User: The target is methylated-DNA--protein-cysteine methyltransferase: MNTQTEFSQEVLKLIKSIPRGKVITYGDIARLAGHPHGARGVGWLLHSCTKSHNLPWQRVLKSRGALSFPANSHHYLLQKELLEKEDIIIINGHVDLKKYSWDGEP

The starting antibody Fv, with heavy chain (HC) and light chain (LC) each numbered sequentially: VH: QVQLVQSGAEVKKPGASVKVSCKASGYSSAFISIHWVRQAPGQGLEWMGRINLQKGETKYAPRLQDRVTMTRDTSTSTVYMELSSLRSEDTAVYYCARLALIRYDYWGQGTTVTVSS VL: DVVMTQSPLSLPVTLGQPASISCKSSQSRVRSNPPVVFNWFQQRPGQSPRRLIYEVRKDKSGVPDRFSGSGSGTDFTLKISRVEAEDVGVYYCMQMSPNQQTFGQGTRLEIK

A model of the two together, with the target as the first chain:
């Protein structure tokens, strides 16, 4: 069984394509990849493949625009810093998805 | 299974407007963009624009931006393309399509719009 | 505006022989941010178009292995290694960019 290979290829392609200054949620990536219940798989791929594929992991957020890690953790602060360098405003650990979300279009 | 179903054929006079609908079914999310592409008889494809179903954000082809308006109704997962000030050159088959970066594309069946006096 | 220019516009081919279609962009893609995306579409007679190639490579399962895309910068090519009768139709390149999407004029592939 290797349905993970097609899903994984689509998810990695989508993540690599997120433009600078835009963000998207784990759930929305899964939906764009055709697997609306696959948000956990997206998280796993980010965990497994970010270094090897040089993925813009900071641009992938939890639901409602929440940063992906516990507040003030090392990875939370790094994600926040990287997003702020992209001129993305973060308020109370959240990014305004109305303003900054990516719709899967170039 | 994703489907895009368009409204039926239209016959219009020069100067009128036409509004074509495209209903998306089989999607679990309304955040996708729907593109509109037309094809005059014997001619190639012309991109008209796109609309994001969730946000309502639009981008229009520069040649058409003064005459085209795209809207959506999230409750019915339907997008609309309205073309005003019709001319005979607007006679074409009008397609809606999902053309996202992922490997799947989906096309409506096409809507024939005939502009004649 | 970006113009996508295809050549040839008419392509008669003998069954089983290779075919090649060229597409040129009027503007360099090297400096785009984000990078533009390049696609090839097939439209069989009487049908809606379908995408064969995205980002220079095959789009999806169900596209025969005989189709391949290549290119970079301003020059892109669609190749069919051995033309079959079902390949008759019109082929379009398309550039997707943040500002607009643009199709080439189309190449009509016919069997001699």
């Amino acid at each position: 069984m290797n349905t993970q290979t097609e899903f994984s290829q689509e998810v990695l392609k989508l993540i690599k394509s997120i433009p600078r200054g835009k963000v998207i949620t784990y759930g929305d990536i899964a939906r764009l990849a055709g697997h609306p219940h696959g948000a956990r798989g997206v998280g796993w791929l980010l965990h497994s493949c970010t270094k090897s594929h040089n993925l813009p992991w900071q641009r992938v957020l939890k639901s409602r625009g929440a940063l992906s890690f516990p507040a003030n953790s090392h990875h939370y602060l790094l994600q926040k810093e990287l997003l702020e360098k992209e001129d993305i405003i973060i308020i109370n650990g959240h990014v305004d998805l109305k303003k900054y979300s990516w719709d899967g279009e170039p | 299974q994703v489907q895009l179903v368009q409204s039926g054929a239209e016959v219009k006079k020069p100067g009128a407007s036409v509004k074509v609908s495209c209903k998306a079914s089989g999607y679990s999310s309304a955040f996708i963009s729907i593109h509109w592409v037309r094809q005059a008889p014997g001619q190639g494809l012309e991109w008209m624009g796109r609309i994001n179903l969730q946000k309502g954000e639009t981008k229009y082809a520069p040649r058409l931006q003064d005459r085209v308006t795209m809207t959506r109704d999230t409750s019915t997962s339907t997008v609309y393309m309205e073309l005003s000030s019709l001319r005979s050159e607007d006679t074409a088959v009008y397609y809606c399509a999902r053309l996202a970066l992922i490997r799947y594309d989906y096309w409506g069946q096409g809507t024939t719009v005939t502009v004649s006096s | 505006d970006v113009v996508m220019t295809q050549s040839p516009l008419s392509l008669p081919v003998t069954l089983g022989q290779p075919a090649s279609i060229s597409c040129k962009s009027s503007q360099s893609r090297v400096r785009s941010n984000p990078p533009v995306v390049f696609n090839w579409f097939q439209q069989r007679p009487g049908q809606s178009p379908r995408r064969l190639i995205y980002e220079v490579r095959k789009d999806k399962s169900g596209v025969p292995d005989r189709f391949s895309g290549s290119g970079s910068g301003t020059d892109f090519t669609l190749k069919i290694s051995r033309v079959e009768a079902e390949d008759v139709g019109v082929y379009y390149c398309m550039q997707m960019s943040p500002n607009q999407q643009t199709f080439g004029q189309g190449t009509r592939l016919e069997i001699k």

Every structure and outcome here comes from computer prediction, with nothing measured in a lab.

For the first round, summarise what HC S28T does to binding.

Advisor: Predicted binding is unaltered. HC S28, in CDR-H1, only grazes target R31 and P36. Threonine adds a methyl group and rests against R31, to no clear benefit, so the starting design remains the parent sequence.

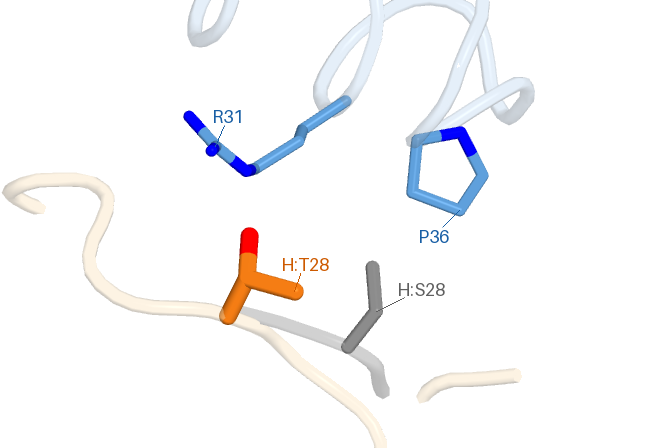
HC S28T beside target R31 and P36, with the old side chain gray, the new one orange and target residues blue. These views use one predicted model apiece and draw its polar contacts as dashes; only those that persist from model to model count as bonds in the text.

User: Is the effect of HC S29R + LC P98F on affinity positive, negative or null?

Advisor: Negative, as modelled. In the parent sequence, HC S29 lies against target R31, and LC P98 against target P106. The variant has no reliable placement. Charge repulsion at R31 or crowding at P106 is plausible, but neither replacement can be singled out.

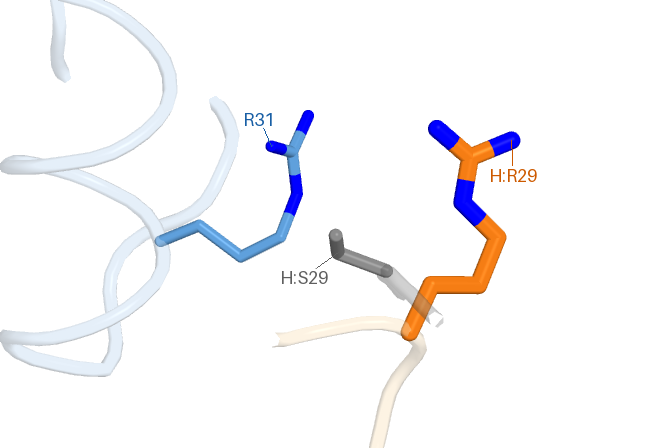
HC S29R with target R31.

User: Does HC N52E + HC R103Q make this a weaker binder?

Advisor: Yes, it is predicted to be weaker. Beforehand, HC N52 in CDR-H2 hydrogen-bonds to target D103, and HC R103 in CDR-H3 brushes target E10. The new contacts are uncertain, but both replacements make the binder more negative near acidic residues, which may explain the loss.

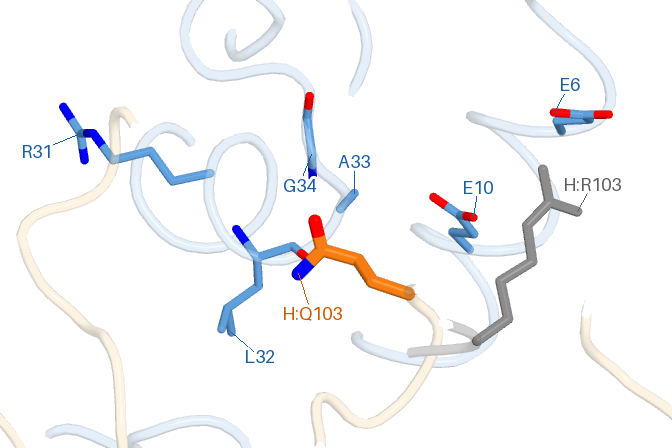
HC R103Q, laid onto the earlier design's pose, with target E6, E10 and R31 to G34.

User: Gain, loss or no change from HC S33E + LC R57Q?

Advisor: A large predicted loss. HC S33 sits against target E105, while LC R57 in CDR-L2 has no consistent partner. A glutamate beside E105 could be repelled, though the replacements come together and there is no dependable structure to check.

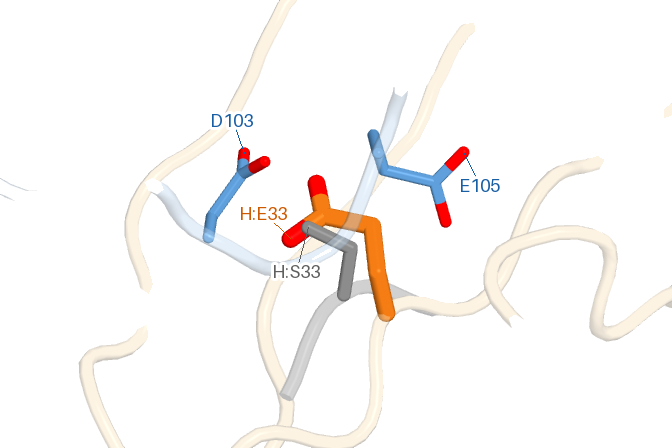
HC S33E with target D103 and E105.

User: Is HC R103N alone an upgrade or a downgrade?

Advisor: A predicted downgrade. The arginine only skims target E10, yet with asparagine the binder cannot be placed with confidence. Its positive charge may help steady this parent sequence against the acidic helix.

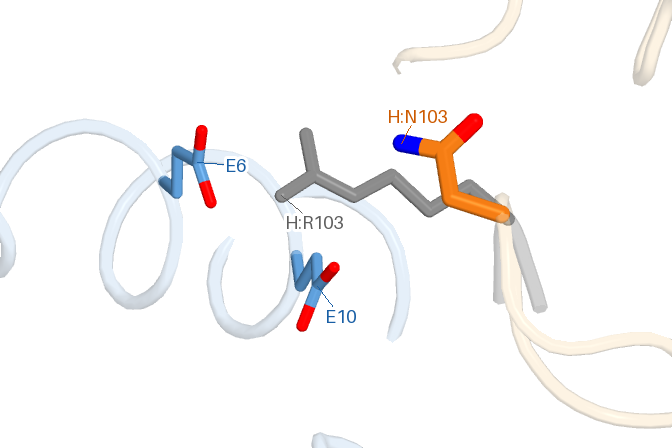
HC R103N, laid onto the earlier design's pose, with target E6 and E10.

User: In which direction does LC Y54W push binding?

Advisor: Nowhere; predicted binding stays put. This framework tyrosine leans on target K13, and tryptophan does likewise, so either aromatic ring seems to serve. HC F31 also picks up contact with target D103. The parent sequence stays.

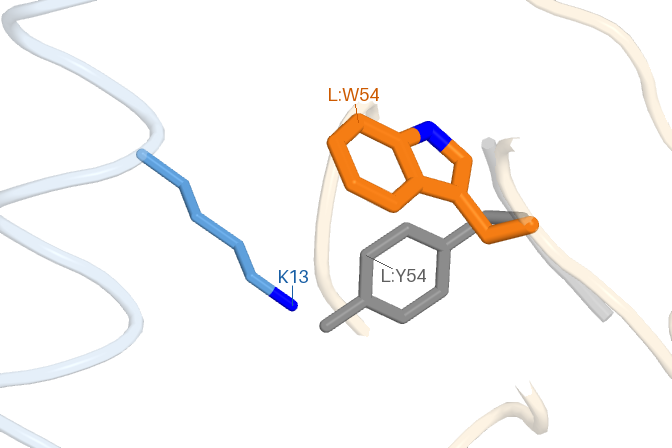
LC Y54W with target K13.

User: Summarise the binding consequence of LC M96R.

Advisor: Predicted binding is greatly enhanced. Methionine at this CDR-L3 position rests on target P106. Arginine keeps that contact and adds a salt bridge to target E105, probably suiting the site because it combines a long aliphatic stem with a positive tip. Nearby, HC R50 gains a hydrogen bond to the P106 backbone, although it and HC S33 stop packing against E105. This variant becomes the parent sequence.

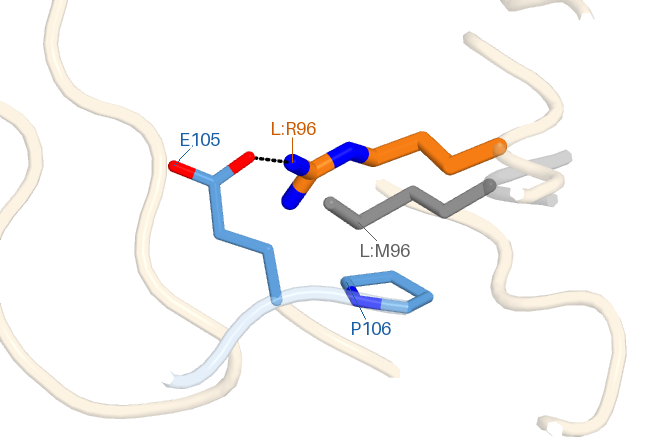
LC M96R with target E105 and P106.

User: From there, is the effect of LC R96S positive, negative or null?

Advisor: Strongly negative in the prediction. Serine loses the bridge to target E105 and hardly reaches target P106, and HC R98 loses its own bridge to E105. Length and charge at LC 96 appear to support the surrounding network.

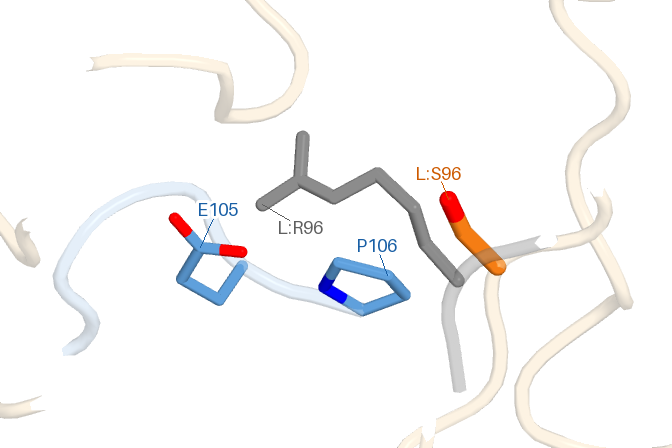
LC R96S with target E105 and P106.

User: Does HC N52K weaken binding?

Advisor: Yes, modelled binding is weaker. In this parent sequence the asparagine only grazes target D103, and lysine does no more. Despite new contacts elsewhere, HC S33 loses its hydrogen bond to D103, and HC R50 its bonds to target E105 and P106. A longer, positive side chain may unsettle these neighbours.

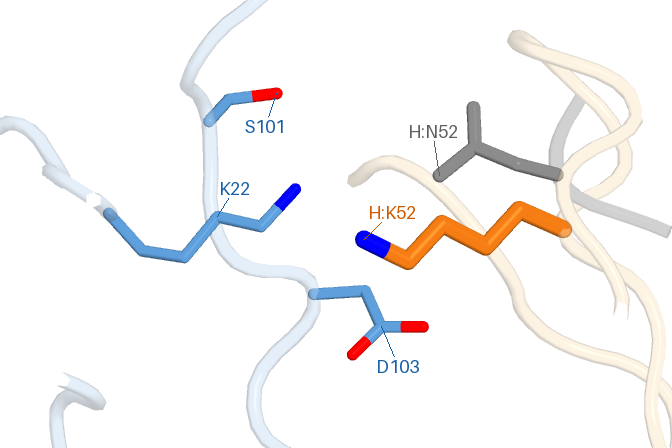
HC N52K with target K22, S101 and D103.

User: Gain, loss or no change from HC K55Y + HC L99Q?

Advisor: A computed loss. HC K55 in CDR-H2 hydrogen-bonds to the backbone of target K99 and S101, whereas tyrosine lies against target L97, K98 and S101. HC 99 in CDR-H3 makes only glancing contact with target E105 either way. The binder shifts, and HC R50 loses its bonds to target E105 and P106. New packing apparently fails to offset lost polar contacts, but either replacement could be responsible.

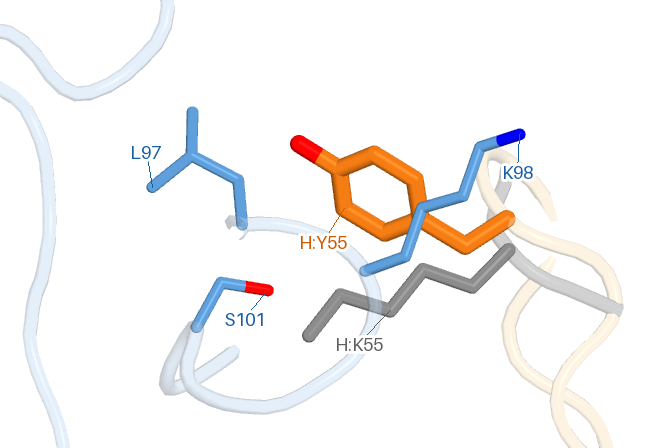
HC K55Y, with the old binder laid onto the new pose, beside target L97, K98 and S101.

User: With LC R96 in place, is HC R103N an upgrade or a downgrade?

Advisor: Neither; a sideways move in the prediction. Here HC R103 forms salt bridges with target E6 and E10. Asparagine instead hydrogen-bonds to the backbone of target L32, while LC K60 gains a bridge to E10. That compensation, or the firmer hold on target E105, may explain why a previously harmful replacement is tolerated. The parent sequence keeps arginine.

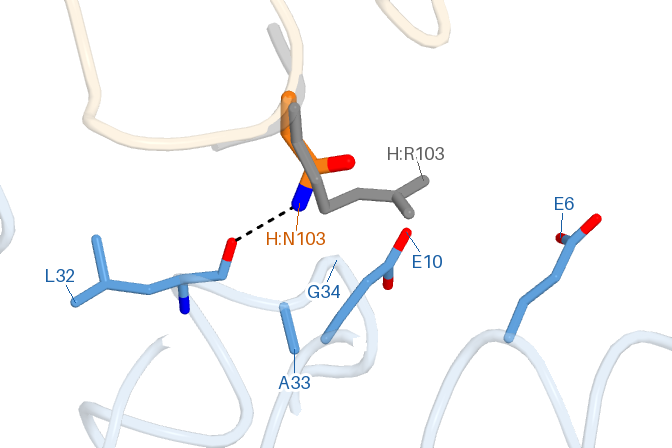
HC R103N with target E6, E10, L32, A33 and G34.

User: In which direction does LC S97I push binding?

Advisor: Modelled binding stays level. This CDR-L3 serine scarcely meets target P106, and isoleucine finds no lasting contact, so its hydrophobic bulk seems to go unused. It is not carried forward.

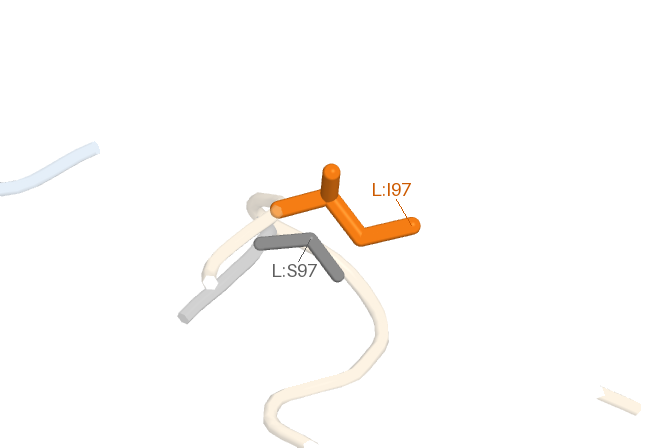
LC S97I, with no target residue close enough to be drawn.

User: Summarise the consequence of HC K55Q + LC R96S.

Advisor: Reduced binding is predicted. Glutamine gives up the lysine's hydrogen bonds to the backbone of target K99 and S101, and serine again drops the bridge to target E105. LC R96S is harmful alone, so this round cannot show that glutamine costs anything.

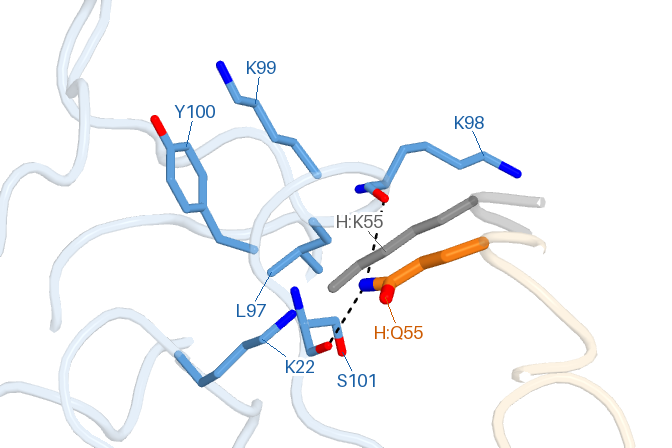
HC K55Q with target K22 and L97 to S101.

User: Is the effect of LC Q101I positive, negative or null?

Advisor: Strongly negative, by prediction. This CDR-L3 glutamine merely brushes target P106, and isoleucine has no stable contact, which hardly explains so large a drop. The effect may be indirect: HC R50 loses its hydrogen bond to P106, and HC L101 its backbone hydrogen bond with target G104.

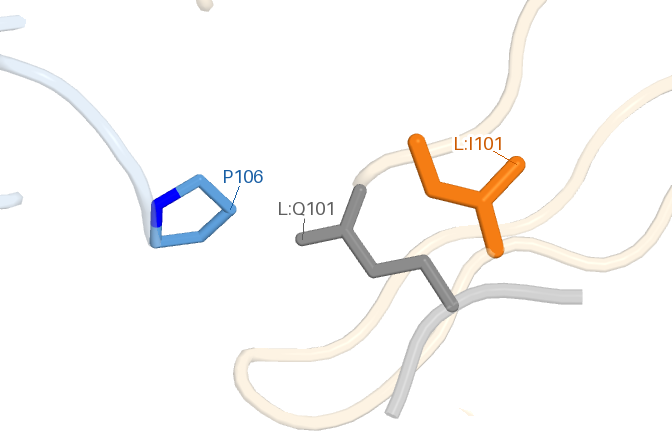
LC Q101I with target P106.

User: Does HC R50L make a weaker binder?

Advisor: Yes, weaker binding is expected. HC R50 in CDR-H2 forms a salt bridge with target E105 and a hydrogen bond to the backbone of target P106. Leucine's side chain can make neither and only skims E105, which probably accounts for the loss.

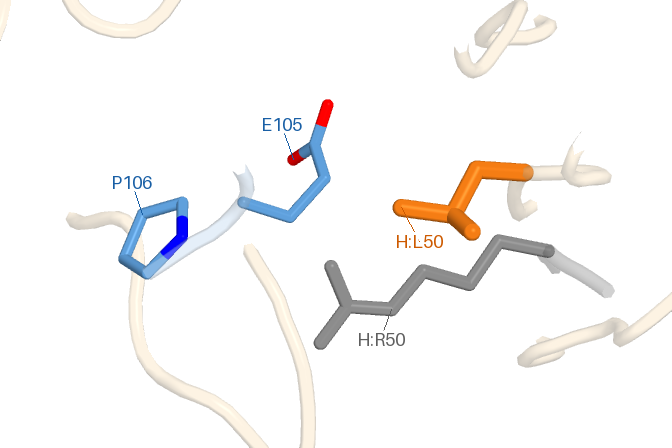
HC R50L with target E105 and P106.

User: Gain, loss or no change from HC S28T + LC N33L?

Advisor: A predicted gain. HC S28 rests on target R31 in this parent sequence, and threonine touches it less. LC 33 in CDR-L1 has no steady partner before or after, so the contacts do not explain the result. HC S28T alone is neutral on the starting design, but that different background leaves the credit unsettled. Both replacements join the parent sequence.

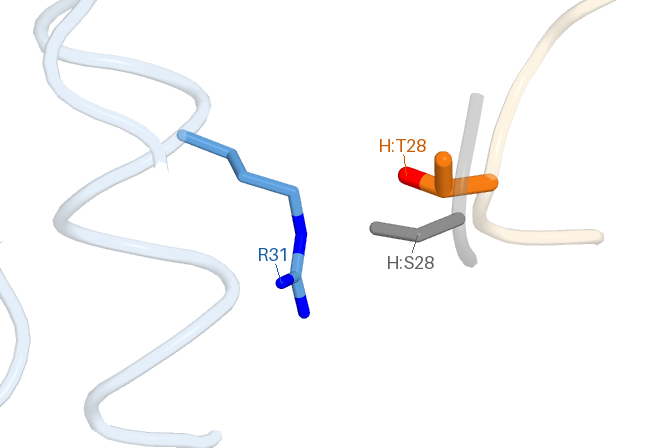
HC S28T with target R31.

User: In which direction does HC K55R push binding?

Advisor: Upward, as modelled. In the current parent sequence, lysine lies against target K99 and hydrogen-bonds to its backbone. Arginine keeps those contacts and also bonds to the backbone of target S101, while HC Y104 gains contact with target L32. Its broad guanidinium group may span the backbone carbonyls better, even though the like charge of target K22 remains close. The replacement is kept.

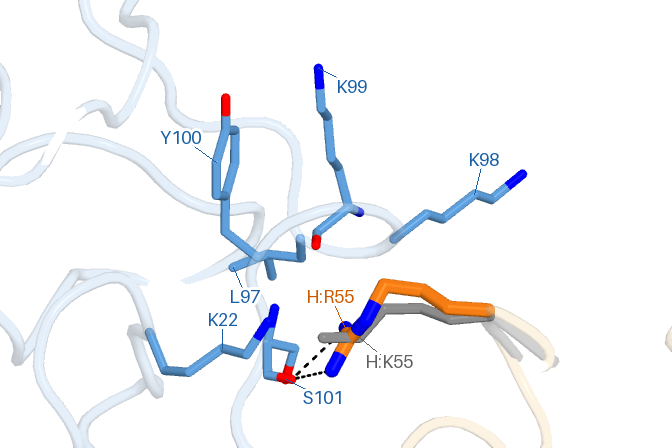
HC K55R with target K22 and L97 to S101.

User: Which design ranks best overall?

Advisor: The one carrying HC S28T + HC K55R + LC N33L + LC M96R. It is predicted to bind far better than the start, with a confidently modelled interface.

Its sequence: VH: QVQLVQSGAEVKKPGASVKVSCKASGYTSAFISIHWVRQAPGQGLEWMGRINLQRGETKYAPRLQDRVTMTRDTSTSTVYMELSSLRSEDTAVYYCARLALIRYDYWGQGTTVTVSS VL: DVVMTQSPLSLPVTLGQPASISCKSSQSRVRSLPPVVFNWFQQRPGQSPRRLIYEVRKDKSGVPDRFSGSGSGTDFTLKISRVEAEDVGVYYCMQRSPNQQTFGQGTRLEIK

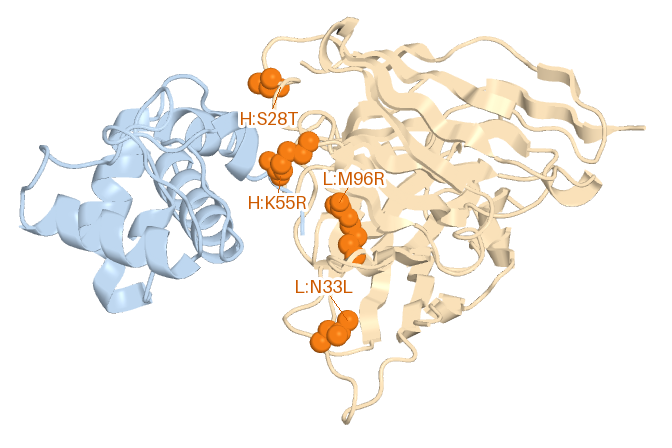
The whole final complex, with the target pale blue, the binder pale orange and side chains that differ from the start as orange spheres.

User: What does this target want from a binder?

Advisor: The predictions chiefly favor long, positive side chains and hydrogen-bond donors around the target's acidic end, D103 to P106. LC R96, HC R50 and HC R98 form salt bridges with E105, HC H35 hydrogen-bonds to it, and HC S33 bonds to D103. HC L101, LC V37, LC R96 and LC P98 pack around P106. Beside this, arginine is the favored residue at HC 55, donating hydrogen bonds to the backbone of target K99 and S101.

Along the target helix from E6 to L14, the best model pairs hydrophobic packing by HC L101 and HC I102 with complementary charges: HC R103 and LC K60 meet its glutamates, and LC E55 meets target K13. Of these, only HC R103 is varied, and it tolerates asparagine once LC R96 is present.

The predictions disfavor serine at LC 96, leucine at HC 50 and, less certainly, new acidic residues facing target D103 or E105. Positive charge needs the right placement, as lysine at HC 52 fares poorly. They also favor keeping LC Q101, a reminder that a residue with little direct contact is not necessarily free to change.